Scientist: The target is an HMA domain-containing protein from Lachnospiraceae, possibly just one domain of it, and the binder is a nanobody that sits against a helix and the neighbouring strand.

Target sequence: MLDVQREEIAAAKIKRKKRKLTGPVIAKKTMFITGMHCEHCVQSVTDSLNRIDGVSARVDLNKSCAEISLDREIGEDILICAVEKAGFLVESIQS

Starting nanobody: DVQLQESGGGLVQAGGSLRLSCAASGSWSSYSSMGWWRQAPGKEREFVARIFSSGTIFLADSVKGRFTISIDSAENTLALQMNRLKPEDTAVYYCFAYSGITYWGQGTQVTVSS

A model of the two together, with the target as the first chain:
Amino acid sequence: MLDVQREEIAAAKIKRKKRKLTGPVIAKKTMFITGMHCEHCVQSVTDSLNRIDGVSARVDLNKSCAEISLDREIGEDILICAVEKAGFLVESIQS
Amino acid sequence: DVQLQESGGGLVQAGGSLRLSCAASGSWSSYSSMGWWRQAPGKEREFVARIFSSGTIFLADSVKGRFTISIDSAENTLALQMNRLKPEDTAVYYCFAYSGITYWGQGTQVTVSS
Repeated sequence: MLDVQREEIAAAKIKRKKRKLTGPVIAKKTMFITGMHCEHCVQSVTDSLNRIDGVSARVDLNKSCAEISLDREIGEDILICAVEKAGFLVESIQS
Repeated sequence: DVQLQESGGGLVQAGGSLRLSCAASGSWSSYSSMGWWRQAPGKEREFVARIFSSGTIFLADSVKGRFTISIDSAENTLALQMNRLKPEDTAVYYCFAYSGITYWGQGTQVTVSS
């Protein structure tokens, strides 16, 4: 009961956070992340990235990555630190 | 190509200190950040410390005040000074270098006995 409902609510939250950009997207990045195994992991990474002004991120657990859209210039060090603070390993960032 | 080699691991009593070093085949100045992760038996890898080329340092909360990360540019070595070690610090410690992707060392064992 709760597990299915929780997954659906988490997916809806992720979609809403992905739409927070109000300006044009100037860059897109794919961040490959190790250690995400459940929806709580996805939520933590998503929240950490989306807390950054100018960042819209959607996490794909099956592909072990975050798709990141930026509406301003943001250093990769800021993105990396956010994910590491959440407890997950950044393997690479592809533009 | 990038080759990273850790040294300085070993067995130490709780409350003791160790200094890990990581040598790189190329200059550390060519990377945007470098640092250390660790993995205890049966656990996920855990972030320890990262130093950016800007000089900015990021430490895991569990090691703040006890561990210090530094680069010795003259010796081209990355170091992790580990003080007031606890049994919970027991792990294989991996150095890494990042420049678009992450390169890893082979790891060095640190064992902290009570």

What does the site offer?

Colleague: The target's helix presents Glu76, Asp77, Ile80, Cys81, Glu84 and Lys85, mixing charges with hydrophobic surface. Its strand runs from Leu89 to Ile93, with His37 and Phe88 in nearby loops. Numbering is sequential along each chain, not by an antibody scheme. None of these binders has been made or tested, so structures and outcomes alike are predictions.

Scientist: Each variant is compared with the incumbent, the best design so far. What does the swap F52Y do?

Colleague: It gives a far poorer predicted binder. In CDR2, Phe52 rests against the target's Asp77 and Cys81, whereas the tyrosine variant has no reliable placement. The added hydroxyl may crowd the helix or be buried without a partner.

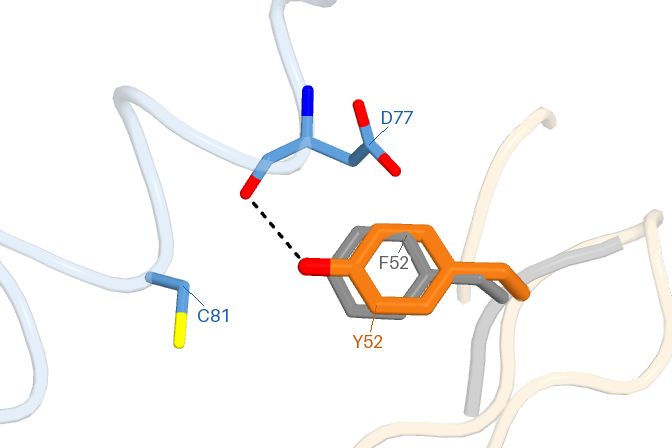
F52Y near the target's Asp77 and Cys81, with the old side chain gray, the new one orange and target residues blue. Here and below, any dashes link polar atoms that lie close in one sampled model; the description keeps to bonds found in a majority of the models.

Scientist: What about T102P, in CDR3?

Colleague: The modelled interface deteriorates sharply. Thr102 hydrogen-bonds through its side chain to the backbone of the target's Val90 and Glu91, and also pairs backbone to backbone with Glu91. Proline has neither a hydroxyl nor a backbone NH, which probably explains why no dependable binding arrangement emerges.

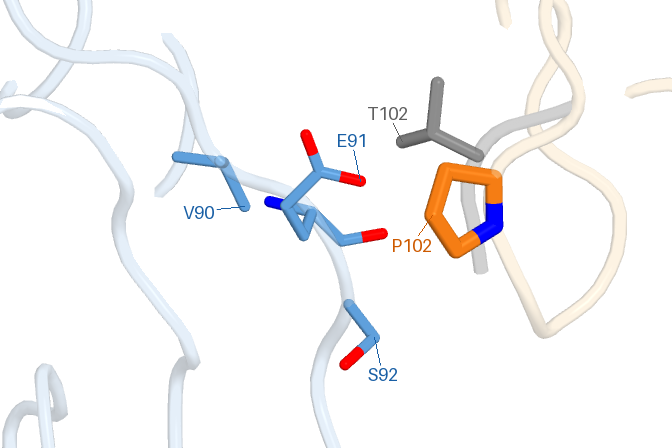
T102P laid onto the earlier design's pose, beside the target's Val90, Glu91 and Ser92.

Scientist: And I101L, next door?

Colleague: Predicted binding is about the same, so the incumbent stays. Ile101 lies against the target's Ser92, while leucine only grazes Glu91 and Ser92. Moving the side chain's branch seems to matter little here.

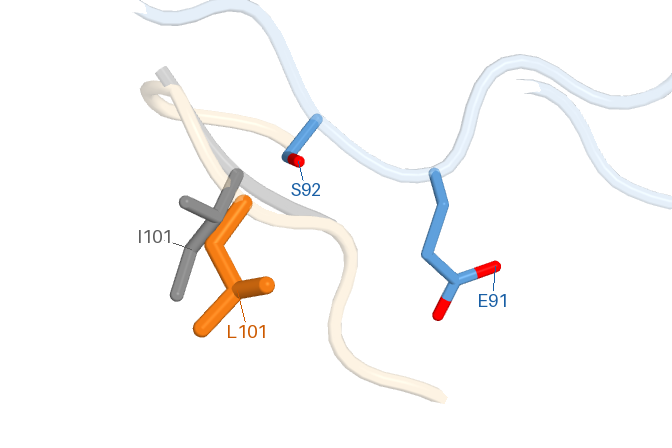
I101L beside the target's Glu91 and Ser92.

Scientist: How does T102Y fare?

Colleague: It is predicted to bind more weakly, and its position on the target is uncertain. Tyrosine keeps a hydroxyl, but at the far end of a ring, presumably too distant to replace threonine's short reach to the target's backbone.

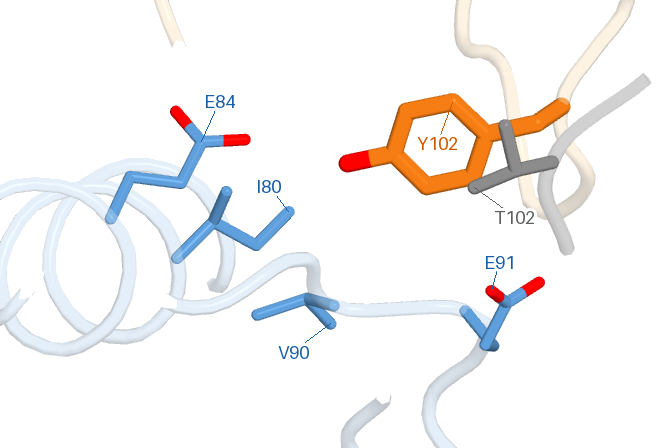
T102Y with the target's Ile80, Glu84, Val90 and Glu91.

Scientist: What happens with Y98F, also in CDR3?

Colleague: The modelled interface improves, and this variant becomes the incumbent. Tyr98 hydrogen-bonds to the target's Glu76 and leans on Ile80. Phenylalanine gives up that bond but contacts both Ile80 and Ile93, and the binder's Phe52 now reaches Ile80 too. I infer that seating the ring between helix and strand is worth more than the polar link.

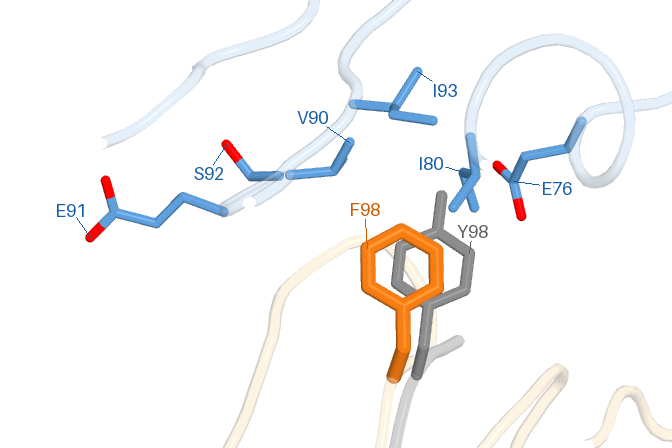
Y98F among the target's Glu76, Ile80 and Val90 to Ile93.

Scientist: And R50S, in CDR2?

Colleague: That variant is predicted to bind far more weakly. Arg50 lies along the target's Ile80 and forms a salt bridge with Glu84. Serine is too short and uncharged to do either job, a likely reason the complex can no longer be modelled with confidence.

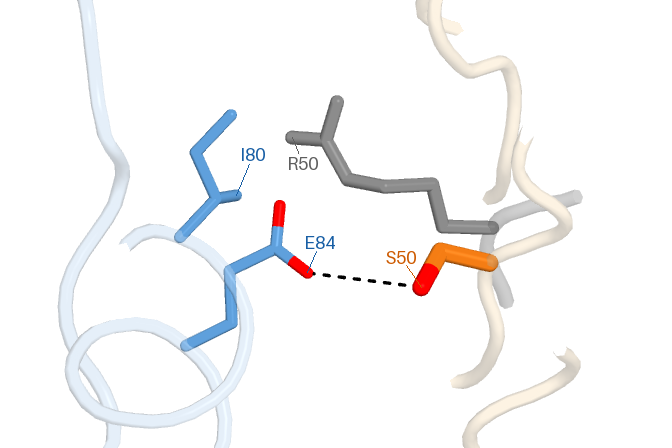
R50S near the target's Ile80 and Glu84.

Scientist: What does T56Y do in the same loop?

Colleague: It makes a better predicted binder and is carried forward. Thr56 has no consistent contact with the target, whereas tyrosine brushes Cys81. The larger ring may cover the edge of the helix, though so light a touch is only a partial explanation.

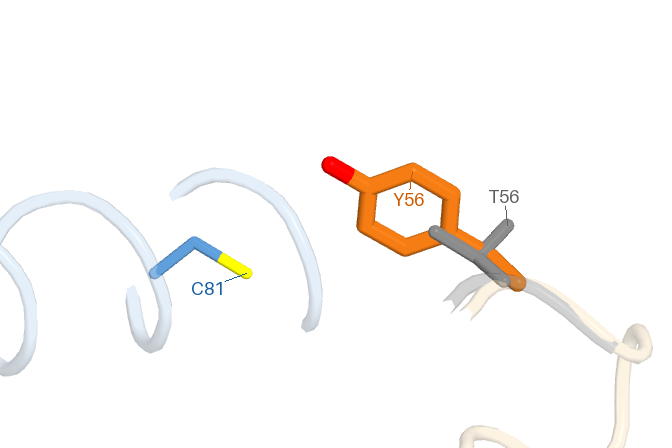
T56Y near the target's Cys81.

Scientist: What about I101L on this background?

Colleague: Here the modelled interface deteriorates, so Ile101 stays. As before, contact with the target's Ser92 gives way to a glancing approach to Glu91 and Ser92. The contacts do not explain why the outcome differs.

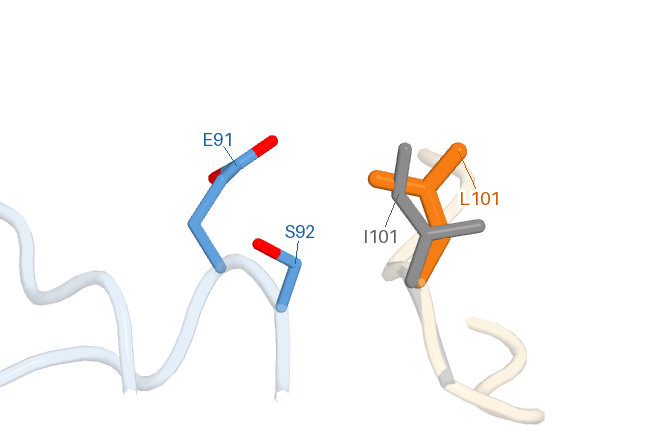
I101L next to the target's Glu91 and Ser92.

Scientist: Suppose F52K, F98M and T102H come together?

Colleague: The result is a much poorer predicted binder, with no trustworthy placement. It loses the Phe52 ring against the target's Asp77, Ile80 and Cys81, the Phe98 ring against Ile80, Ser92 and Ile93, and the Thr102 hydroxyl at the strand. Any of these could matter, and their effects cannot be separated.

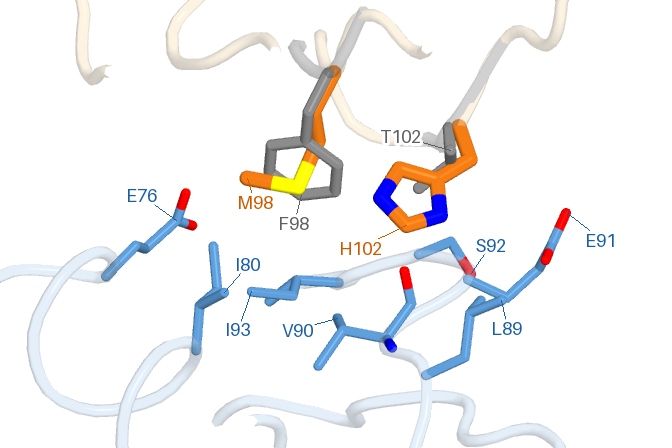
T102H and F98M laid onto the earlier design's pose, with the target's Glu76, Ile80 and Leu89 to Ile93.

Scientist: And Y56A?

Colleague: Predicted binding is weaker. Tyrosine's light contact with the target's Cys81 disappears, and alanine makes no steady contact of its own. With threonine also trailing tyrosine, this suggests a large side chain is useful here.

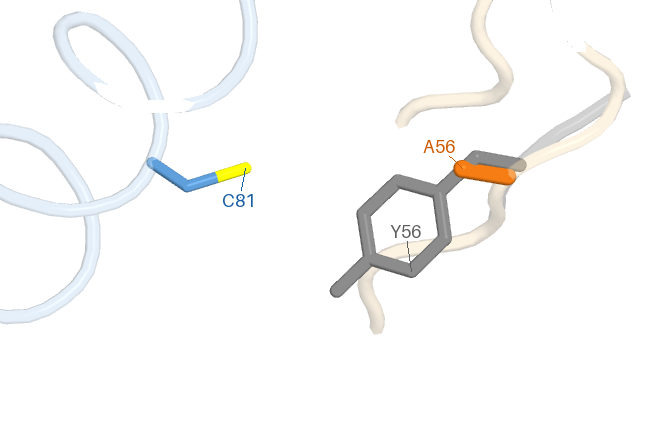
Y56A near the target's Cys81.

Scientist: What about W28I, in CDR1?

Colleague: The modelled interface holds about level, and the incumbent stays. Neither tryptophan nor isoleucine consistently reaches the target. The binder's framework Trp37 loses contact with the target's Glu84, at no evident cost.

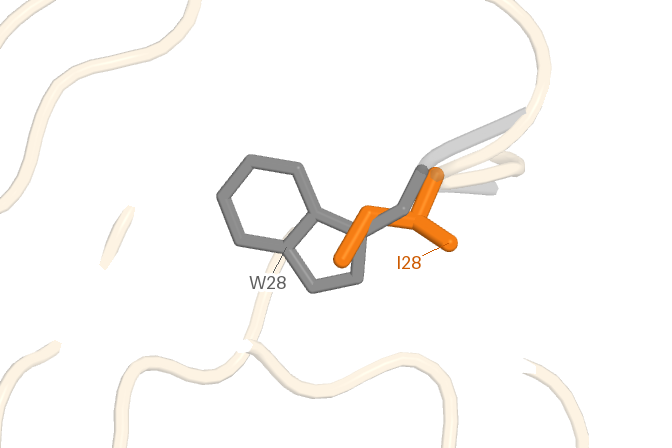
W28I, with no target residue close enough to be drawn.

Scientist: How do F52A, F58Y and F98Y fare together?

Colleague: The modelled interface deteriorates badly, leaving the nanobody's position unresolved. Alanine removes the Phe52 ring from the target's helix. Phe58, which lies in CDR2 against the target's Cys81, Glu84 and Lys85, gains a hydroxyl, and position 98 regains the tyrosine that did less well earlier. No one swap can be blamed.

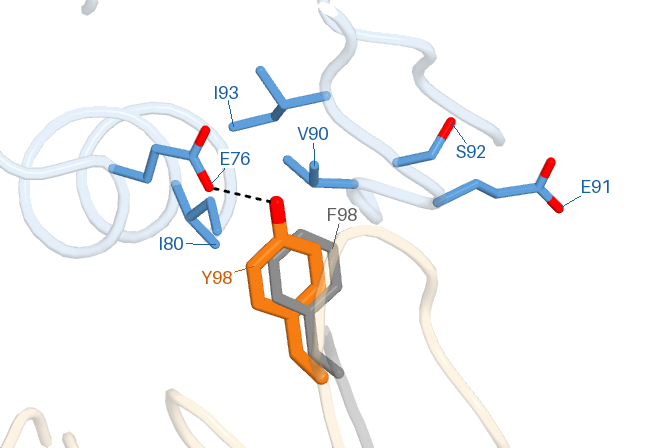
F98Y with the target's Glu76, Ile80 and Val90 to Ile93.

Scientist: What does G100N do in CDR3?

Colleague: It is a poorer predicted binder. Asparagine keeps glycine's backbone hydrogen bond to the target's Ile93, but contacts shift elsewhere. The binder's Trp37 loses the target's Glu84 and Phe88, and its Trp104 loses Leu89, while its Glu44 and Tyr56 settle against the target's His37 and Cys81, respectively. Glycine's flexibility may let the loop meet the strand without displacing the framework.

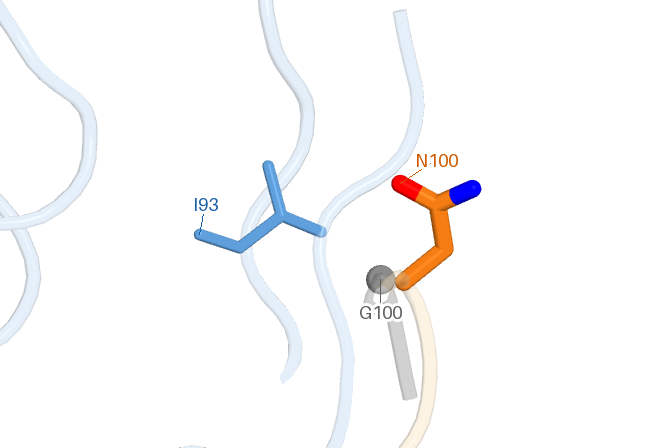
G100N beside the target's Ile93.

Scientist: And F98V?

Colleague: It is predicted to bind much more weakly, with no convincing fit to the target. Valine is hydrophobic but short, and probably cannot span the target's Ile80, Ser92 and Ile93 as the ring does.

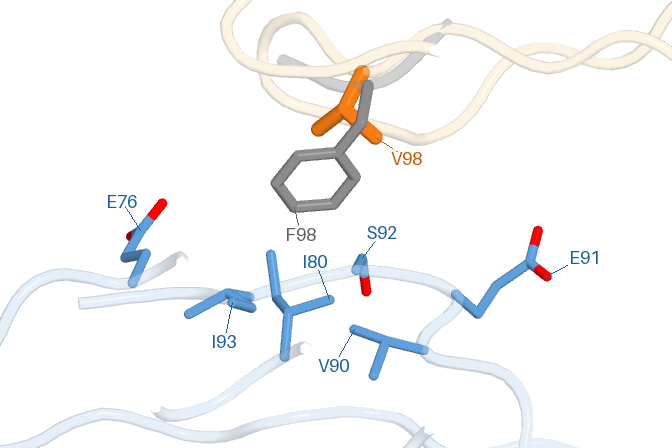
F98V laid onto the earlier design's pose, with the target's Glu76, Ile80 and Val90 to Ile93.

Scientist: What about Y31F, S99R and I101L together?

Colleague: This variant is predicted to bind more tightly and becomes the incumbent, with all three swaps. Positions 31 in CDR1 and 99 in CDR3 have no steady target contact before or after, and Leu101 rests on the target's Ser92 as isoleucine did. Arginine might suit the acidic surroundings, but the contacts do not explain the gain, and no single swap earns the credit.

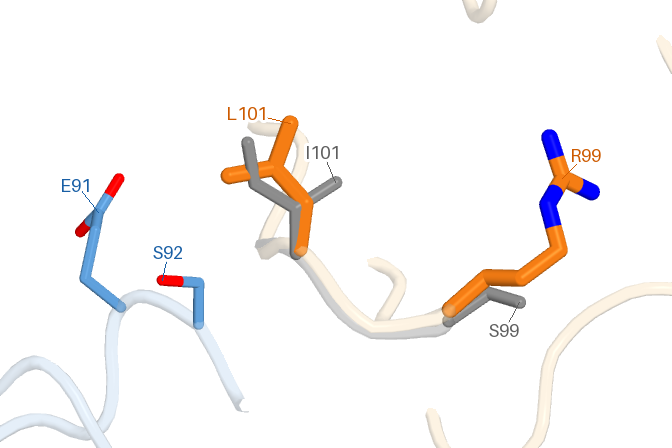
I101L and S99R with the target's Glu91 and Ser92.

Scientist: How does F98L fare?

Colleague: It is a far poorer predicted binder. In the incumbent, Phe98 fits against the target's Glu76, Ile80, Ser92 and Ile93. Leucine only skims Ile80, Glu91, Ser92 and Ile93, and the binder's Glu44 loses its hydrogen bond to the target's His37. As with valine, hydrophobicity seems insufficient without the broad, flat ring.

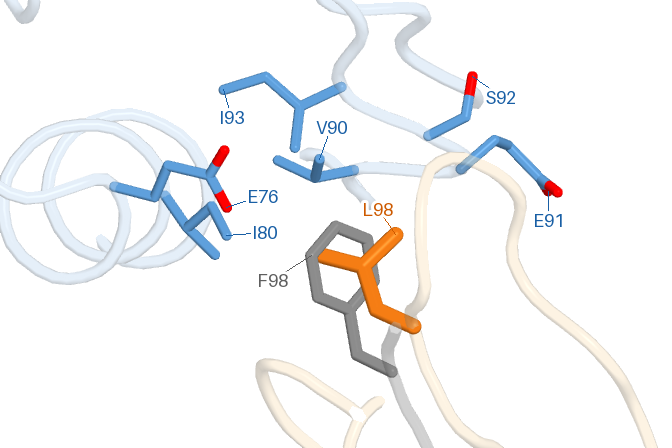
F98L among the target's Glu76, Ile80 and Val90 to Ile93.

Scientist: And L101R?

Colleague: Predicted binding is essentially unchanged, so Leu101 stays. Arginine lies against the target's Ser92 just as leucine does, perhaps using its hydrocarbon stem, and its charge finds no salt bridge.

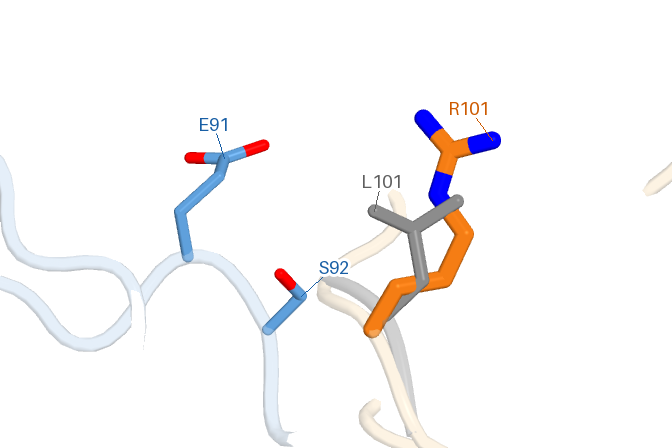
L101R beside the target's Glu91 and Ser92.

Scientist: Which design comes out best overall?

Colleague: The one carrying Y31F, T56Y, Y98F, S99R and I101L. It is a far better predicted binder than the start, with a confidently modelled interface.

Final nanobody: DVQLQESGGGLVQAGGSLRLSCAASGSWSSFSSMGWWRQAPGKEREFVARIFSSGYIFLADSVKGRFTISIDSAENTLALQMNRLKPEDTAVYYCFAFRGLTYWGQGTQVTVSS

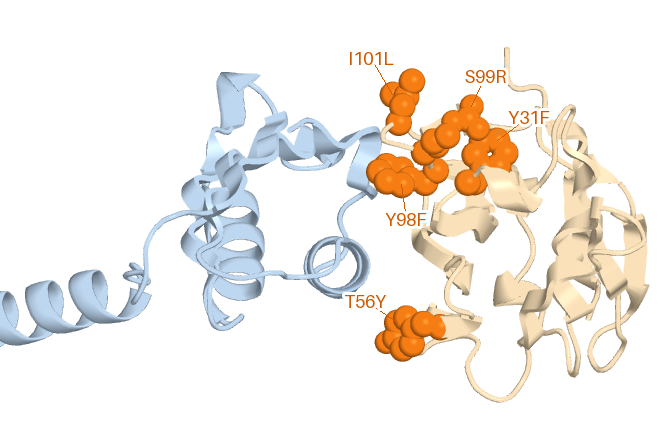
The whole final complex, with the target pale blue, the binder pale orange and side chains that differ from the start as orange spheres.

Scientist: So what does this target want from a binder?

Colleague: The predictions favor phenylalanine at binder position 98, bridging the target's Ile80 and Ile93. Along the target's helix, they favor Phe52 over Asp77, Ile80 and Cys81, the long, positive Arg50 for Glu84, and a large ring such as Tyr56 near Cys81. At the strand, they favor flexible Gly100 and small, hydroxyl-bearing Thr102, both bonding to the target's backbone.

The binder's Phe58 and framework Trp37, Phe47, Arg45 and Trp104 cover the target from Cys81 to Leu89, while its Ser32 and Glu44 hydrogen-bond to the target's Glu76 and His37. None of these is varied alone, so their preferences remain open. Binder positions 28 and 101 look more tolerant, though 101 depends on background.

The predictions argue against a ring hydroxyl at 52 or 98, valine or leucine at 98, small side chains at 50 or 56, asparagine at 100, and proline or tyrosine at 102.